# Mutations in a minibinder against a bacterial tRNA methyltransferase

The target was a bacterial tRNA (adenine(37)-N6)-methyltransferase, or possibly one domain of it.

Target sequence: MMELKLIGKINNTHGFKIDIDEAYKEALTAMDGFGHLIVLWWANQMDNPDMRKIMATEKPYKAGPDTIGIFATRSSFRPNPICISVIDVKGIDYNRGIIYTSYIDAEDGTPVLDIKPYYPCSDVVRETKLPEWCAGLPSCIEDSANFDWSNYFNF

Starting binder sequence: GKKTYKLLERVLKSMGASDDDIKILGKAVIKWMEDHGVNTGDPFIMLHMGFTVLLYLRKNGLSVSDFSDKEMKKFVKDFFKNNPHILKRAFFHR

The predicted pose of the binder on its target:
């Protein structure tokens, strides 16, 4: 039987934070110096039996196929609404179990499943291959902030 | 349609929306989809739009019932015109 344990929650009160539950604070040991983390969170607000059954959507991209399966997207509408964010680390309060970040695209109170350090040796693929309909997307997170998404989507 | 609208209704009810709120917001979302050539039988777009608008209104202390049908249609149109990345980032940032 597979079981997931929540390790904390997103706290957007007075800036962006991750509050780590007391039971898991020891797991923050030796995190000094990591500038970025991979955060896995549960899209609890999208967690509805009917939303989990959505397997495809029609042509969301201007250059894309007529139908896109959910696994070809990063949508929260999926069998297990697990989402991923790469965040910067502004600081860690180890005593209180708080990780400070500039931004995370998750609502206040969102459950956190796991945290991993961002390692270039594991997380960077220098020569990525993408379908032709992904042409023109930003090549890194920093370039995504100023990208005009209206030129890419049909809506 | 009808099956997709029922999904929207169930999701919005689970968020605490009244039947009247769902009717007003649902009409506005459907109008937007028709104006943009989006298949109203596609539950992905309909549910995401309804969810996002309802959350925004609540965050700002507003209710769908504060809007007429005409006002809500205008609000939905303007909201996604002024925030084009909100609907789209669910594909790449989640």
């Amino acid at each position: 039987m597979m079981e997931l344990k929540l390790i904390g929650k997103i706290n957007n009160t007075h800036g962006f934070k991750i509050d780590i539950d007391e039971a898991y604070k020891e797991a923050l040991t030796a995190m000094d110096g990591f500038g970025h983390l991979i955060v896995l969170w549960w899209a609890n607000q999208m967690d509805n039996p009917d939303m989990r059954k959505i397997m495809a959507t029609e042509k969301p991209y201007k250059a894309g196929p007529d139908t896109i399966g959910i696994f070809a997207t990063r949508s929260s509408f999926r069998p297990n609404p697990i989402c991923i964010s790469v965040i910067d680390v502004k600081g860690i309060d180890y005593n209180r179990g708080i990780i400070y970040t500039s931004y995370i695209d998750a609502e206040d109170g969102t459950p956190v499943l796991d945290i991993k350090p961002y390692y270039p040796c594991s997380d960077v693929v220098r020569e990525t291959k993408l379908p032709e309909w992904c042409a023109g997307l930003p090549s890194c997170i920093e370039d995504s902030a100023n990208f005009d998404w209206s030129n890419y989507f049909n809506f | 349609g009808k099956k997709t609208y029922k999904l929207l209704e169930r999701v919005l009810k689970s968020m605490g929306a009244s039947d009247d709120d769902i009717k007003i917001l649902g009409k506005a979302v459907i109008k937007w989809m028709e104006d943009h050539g989006v298949n109203t039988g596609d539950p992905f777009i309909m549910l995401h739009m309804g969810f996002t608008v309802l959350l925004y209104l609540r965050k700002n202390g507003l209710s769908v019932s504060d809007f007429s049908d005409k006002e809500m249609k205008k609000f939905v149109k303007d909201f996604f015109k002024n925030n084009p990345h909100i609907l789209k980032r669910a594909f790449f940032h989640r």

All structures and changes in binding described here were computed, and none was measured in the lab.

## 1. F44D and K88G

The paired mutations F44D and K88G were predicted to leave binding about the same, so the starting design remained the running best. In binder helix 3, F44 had rested against target T57, I70, S75 and F77. Aspartate kept T57 and I70 and hydrogen-bonded to S75, but lost F77. In helix 5, glycine largely gave up the lysine's contacts with target W149 and F153. Neither original side chain looked indispensable, although opposing effects could have cancelled.

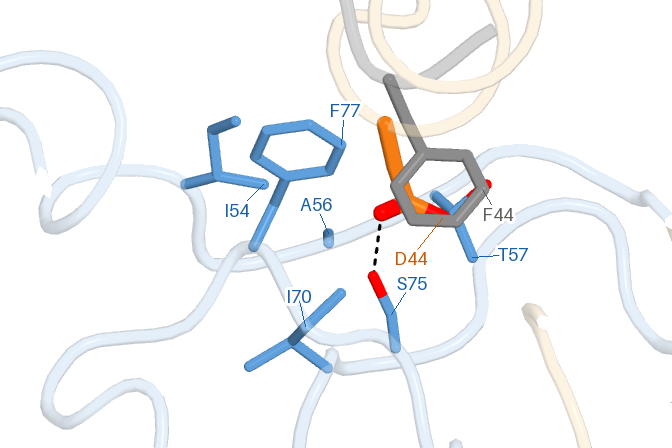
F44D, with the old side chain in gray, the new one in orange, and target residues including T57, I70, S75 and F77 in blue. Throughout, dashed lines are the polar contacts of just the one model drawn; the description keeps to bonds found in a majority of the models.

## 2. M15Y

M15Y made no appreciable difference to predicted binding and was not kept. The methionine, in binder helix 1, had no consistent partner, whereas tyrosine hydrogen-bonded to the backbone of target Q45 and D47. Losses elsewhere may have offset this, including the contact between binder V11 and target M51.

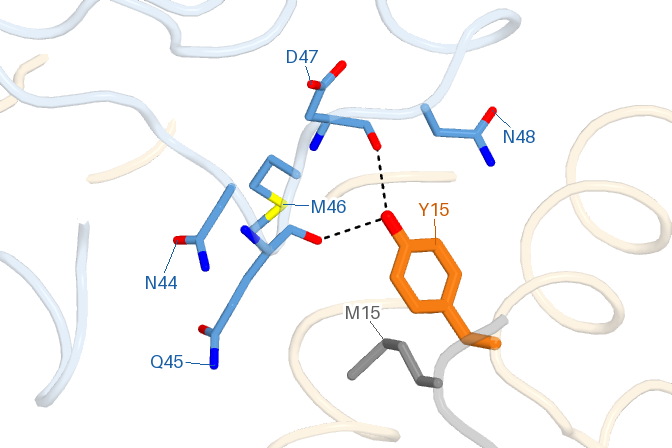
M15Y beside the target loop from N44 to N48.

## 3. R94Y

With R94Y, predicted binding was essentially unchanged, and the arginine stayed. At the binder's C-terminus it had touched target W41 and C83, formed a backbone hydrogen bond with I84 and made a salt bridge with D105. Tyrosine abandoned these for target I141. That so much could be exchanged suggested the terminal residue contributed less than its contacts implied.

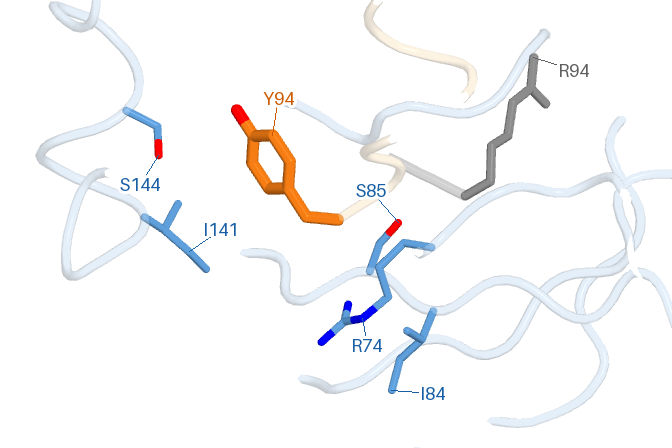
R94Y, with the old binder laid onto the new pose, near target R74, I84, S85, I141 and S144.

## 4. K88Y

K88Y was predicted to improve binding, and this candidate became the running best. Like the lysine, tyrosine lay against target W149 and F153, but it also reached F155 and hydrogen-bonded to its backbone. A broad ring probably suited this aromatic cluster better than a flexible, charged chain. Next door, binder R89 gained a salt bridge with target E107, which may also have helped.

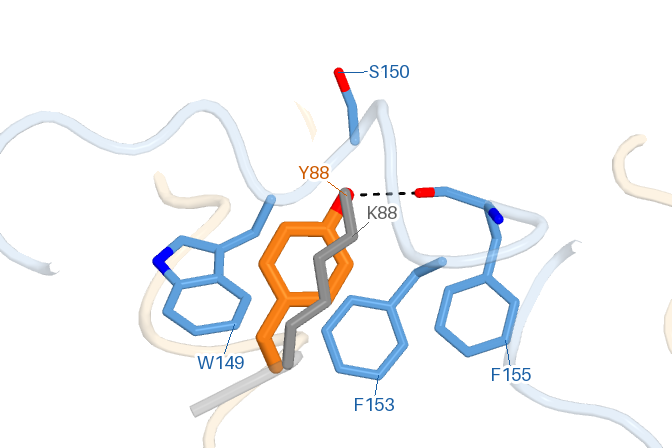
K88Y among target W149, S150, F153 and F155.

## 5. F92A

F92A was predicted to impair binding and was dropped. From the binder's C-terminal loop, the phenylalanine had leaned on target W149, while alanine only grazed R74 and S75. Binder Y88 also shifted its hydrogen bond from the backbone of target F155 to that of S150. A methyl group was presumably too small to replace the ring against the tryptophan.

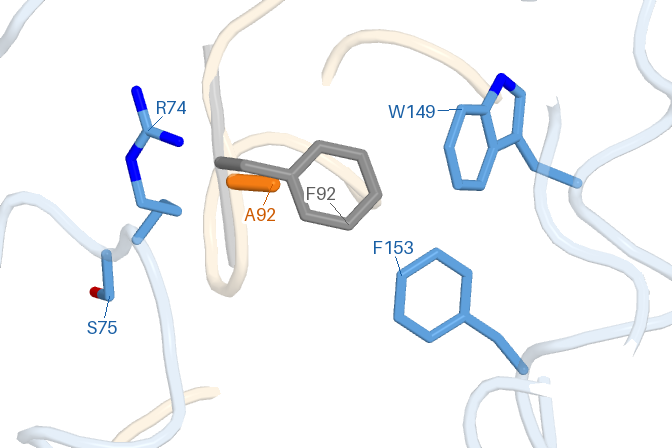
F92A with target R74, S75, W149 and F153.

## 6. V11Y

Predicted binding held steady with V11Y, so the running best kept its valine. Both side chains met target M51 from binder helix 1, and tyrosine added a hydrogen bond to the backbone of target Q45. However, nearby binder S14 lost its hydrogen bond to target N48, so one polar contact may simply have replaced another.

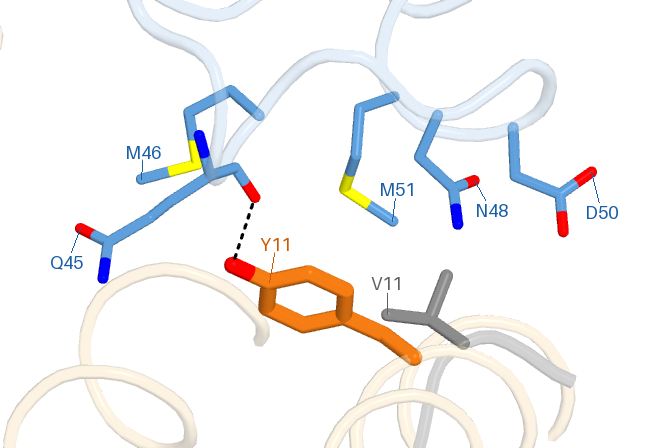
V11Y near target Q45, M46, N48, D50 and M51.

## 7. F44V

F44V was carried forward alongside Y88 because it was predicted to improve binding. Phenylalanine had spread across target I54, T57, I70, S75 and F77, and valine retained only T57 and F77. The contacts alone did not explain the gain. A smaller residue may have let helix 3 settle more comfortably, which would also fit the tolerance of aspartate in candidate 1.

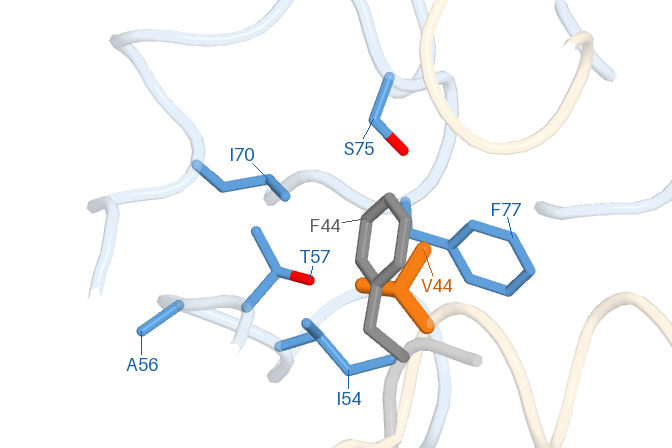
F44V facing target I54, T57, I70, S75 and F77.

## 8. F92I

The candidate carrying F92I was predicted to impair binding and was set aside. Isoleucine preserved the phenylalanine's contacts with target W149 and F153 but lost R74, and binder H93 moved from target W41 to W149. Taken with the alanine result, this suggested that hydrophobicity was not enough at position 92, and that the ring's size or flat face mattered.

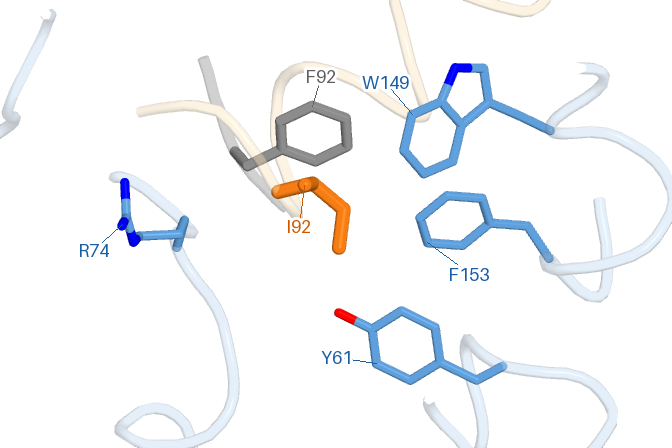
F92I amid target Y61, R74, W149 and F153.

## 9. H36W

H36W had little effect on predicted binding and was not adopted. The histidine, in binder helix 2, had only brushed target N154 and F155, whereas tryptophan settled against F155. Other binder residues, including Y88, already contacted that terminal phenylalanine, so another ring perhaps had little to add.

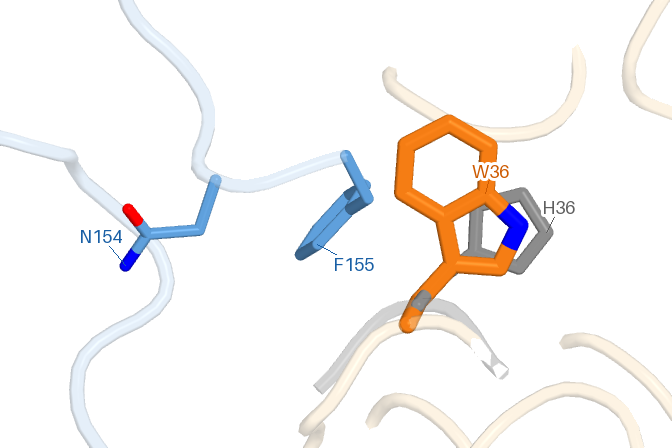
H36W next to target N154 and F155.

## 10. F91D

F91D was predicted to impair binding, leaving the running best as it was. In binder helix 5, the phenylalanine had nestled among target T57, P60, F153 and F155. Aspartate kept the backbone hydrogen bonds to target R74 and S75, but otherwise touched only P60 and Y61. The likely costs were lost aromatic packing and a charge placed in largely nonpolar surroundings.

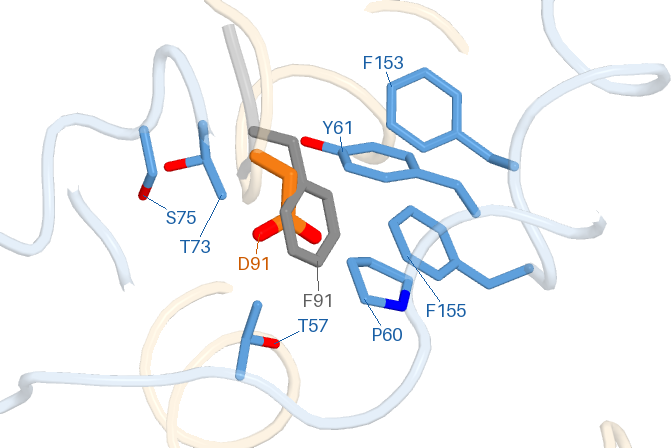
F91D with target T57, P60, Y61, F153 and F155.

## 11. F51V

The mutation F51V was predicted to improve binding and joined the running best. Valine, in binder helix 3, kept the phenylalanine's contacts with target M46 and M51 while releasing Q45. Around it, binder L55 picked up target Q45, binder L47 reached target M51, and binder V11 met target N48. Removing bulk seemed to allow the neighbours a closer fit.

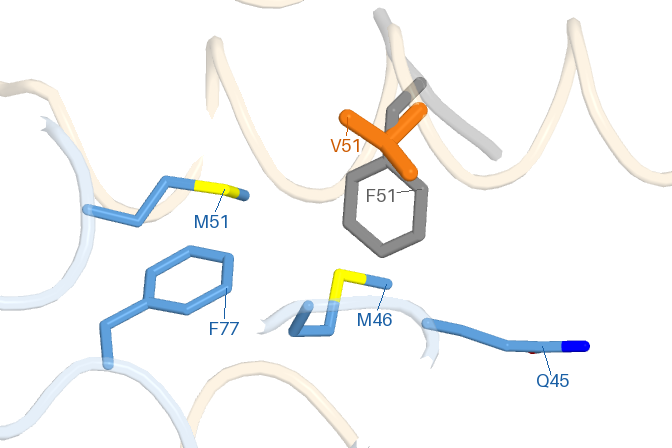
F51V opposite target Q45, M46, M51 and F77.

## 12. N39E

N39E was predicted neither to improve nor to impair binding, and the asparagine was retained. Its hydrogen bond from a binder loop to target E58 became a simple contact with glutamate. Two neighbouring acids might have repelled each other, but these flexible loop side chains could plausibly keep their charges apart.

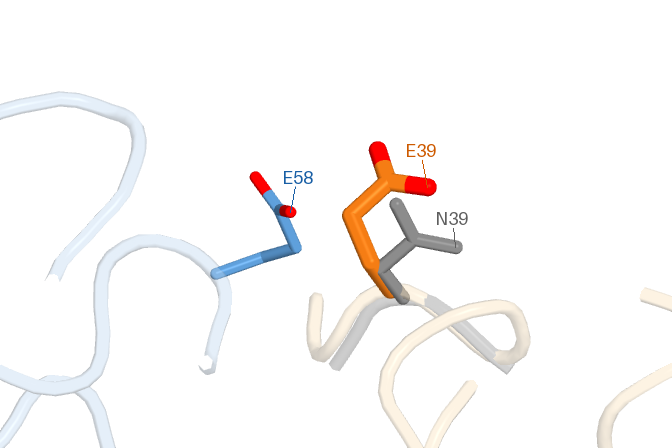
N39E alongside target E58.

## 13. R89L

R89L was predicted to impair binding severely and was rejected. From binder helix 5, arginine had formed salt bridges with target D105 and E107. Leucine could make neither and merely skimmed target Y103. The backbone hydrogen bond between binder F91 and target S75 also disappeared, as did the contact between binder H93 and target D105. Pairing with this acidic patch therefore appeared to help anchor the binder's C-terminal segment.

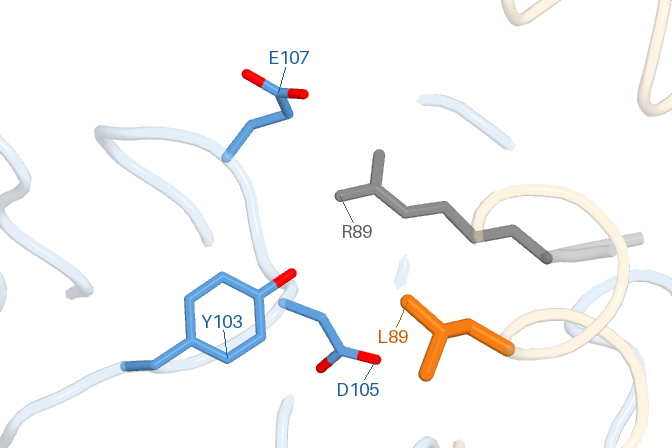
R89L near target Y103, D105 and E107.

## 14. M15Y and F91Y

Together, M15Y and F91Y were predicted to improve binding, and both entered the running best. Where methionine had made no lasting contact, Y15 hydrogen-bonded to the backbone of target Q45 and D47 and lay against Q45 and M51. Binder Y91 preserved the phenylalanine's contacts, added target T73 and hydrogen-bonded to target T57.

Each tyrosine thus combined ring packing with a polar interaction. M15Y alone had been neutral in candidate 2, which hinted at a role for F91Y, but the background had since changed and the credit could not be assigned to either.

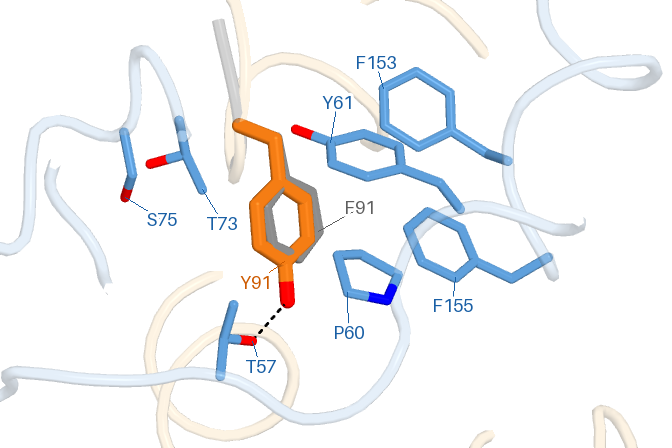
F91Y surrounded by target T57, P60, T73, S75, F153 and F155.

## 15. D42E

Binding was predicted to stay much the same with D42E, which was not taken further. In this binder loop, either acid hydrogen-bonded to target T57 and sat against T57 and E58. The site apparently accommodated the extra methylene, with contacts elsewhere rearranging to no net benefit.

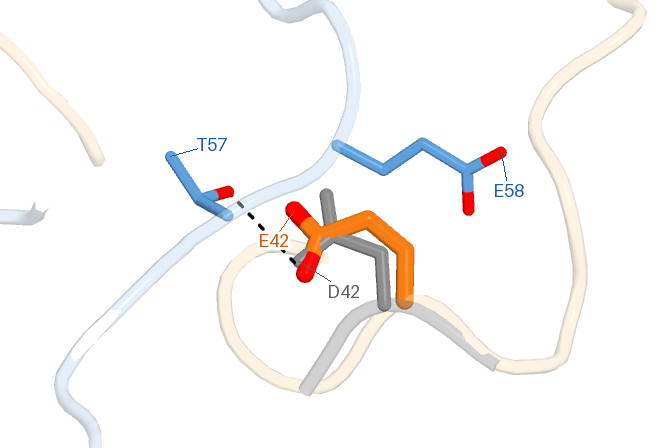
D42E beside target T57 and E58.

## 16. H85R and H93R

Combining H85R with H93R left predicted binding about level, and both histidines stayed. Binder position 85, in helix 5, went from no regular contact to a marginal approach to target Y103 and A145. Binder H93 had touched target W41 and D105; arginine kept W41, hydrogen-bonded to the D105 backbone and formed a salt bridge with E107. With binder R89 already serving that acidic patch, more positive charge may have been redundant.

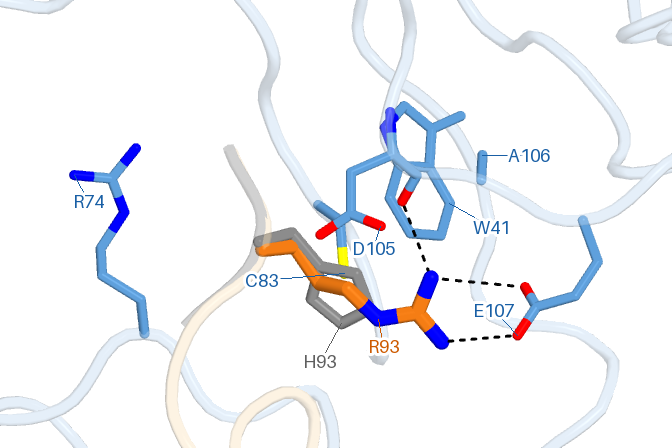
H93R with target W41, R74, C83, D105 and E107.

## 17. V38F and L55N

The pair V38F and L55N was predicted to impair binding, so neither was kept. At binder loop position 38, phenylalanine contacted target F155 as valine had, while in helix 3 asparagine nearly lost the leucine's contact with target Q45. Binder I45 also came away from target F155, and binder Y91 lost its hydrogen bond to target T57. Crowding near F155, poorer packing at Q45, or both could have been responsible.

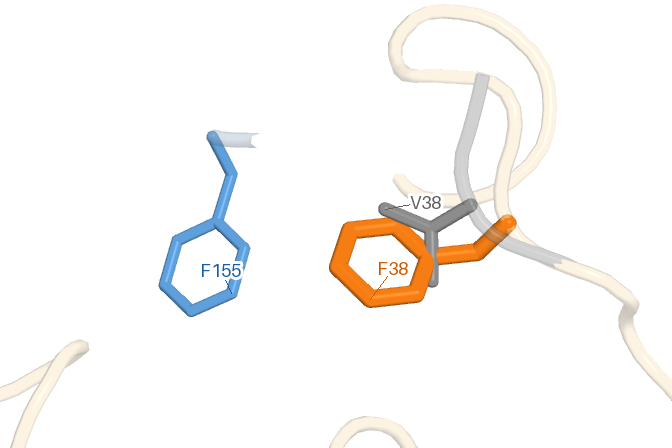
V38F against target F155.

## The final design and what the predictions favored

The best design overall was candidate 14, which carried M15Y, F44V, F51V, K88Y and F91Y. It was predicted to bind far better than the start, and its interface was modelled with confidence.

Final binder sequence: GKKTYKLLERVLKSYGASDDDIKILGKAVIKWMEDHGVNTGDPVIMLHMGVTVLLYLRKNGLSVSDFSDKEMKKFVKDFFKNNPHILYRAYFHR

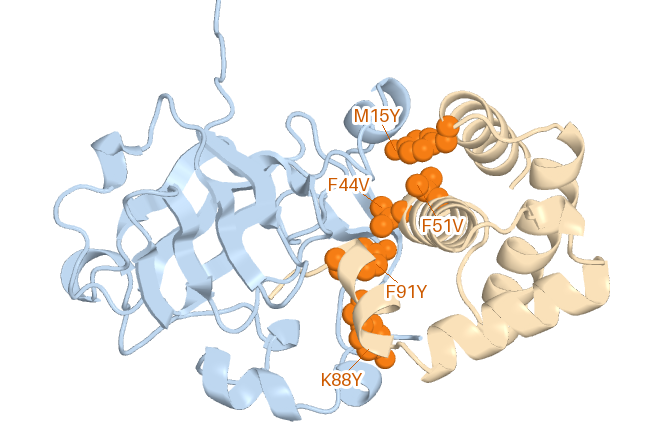
The final complex, with the target in pale blue, the binder in pale orange and the side chains that differ from the start as orange spheres.

The predictions favored a binder whose C-terminal segment matched both an acidic patch and an aromatic cluster on the target. Arginine at binder position 89, facing target D105 and E107, was the costliest residue to replace among those tested. Rings were preferred at binder positions 88, 91 and 92: tyrosine at 88 against target W149, F153 and F155, tyrosine or phenylalanine at 91 beside target T57 and P60, and phenylalanine at 92 against target W149.

Along binder helix 3, the preference was for compact hydrophobic residues, with valine outperforming phenylalanine at 44, near target T57 and F77, and at 51, near target M46 and M51. Tyrosine at binder position 15 reached the backbone of target Q45 and D47, though a predicted gain appeared only when it arrived with Y91.

The changes to avoid, by these predictions, were replacing the charge at binder position 89 with a hydrophobic residue, putting an acid at 91, removing the ring at 92, and combining V38F with L55N. Extra contacts from binder positions 11, 36 and 93 brought no evident benefit, so the fit of each side chain appeared to matter more than how much of the target it touched.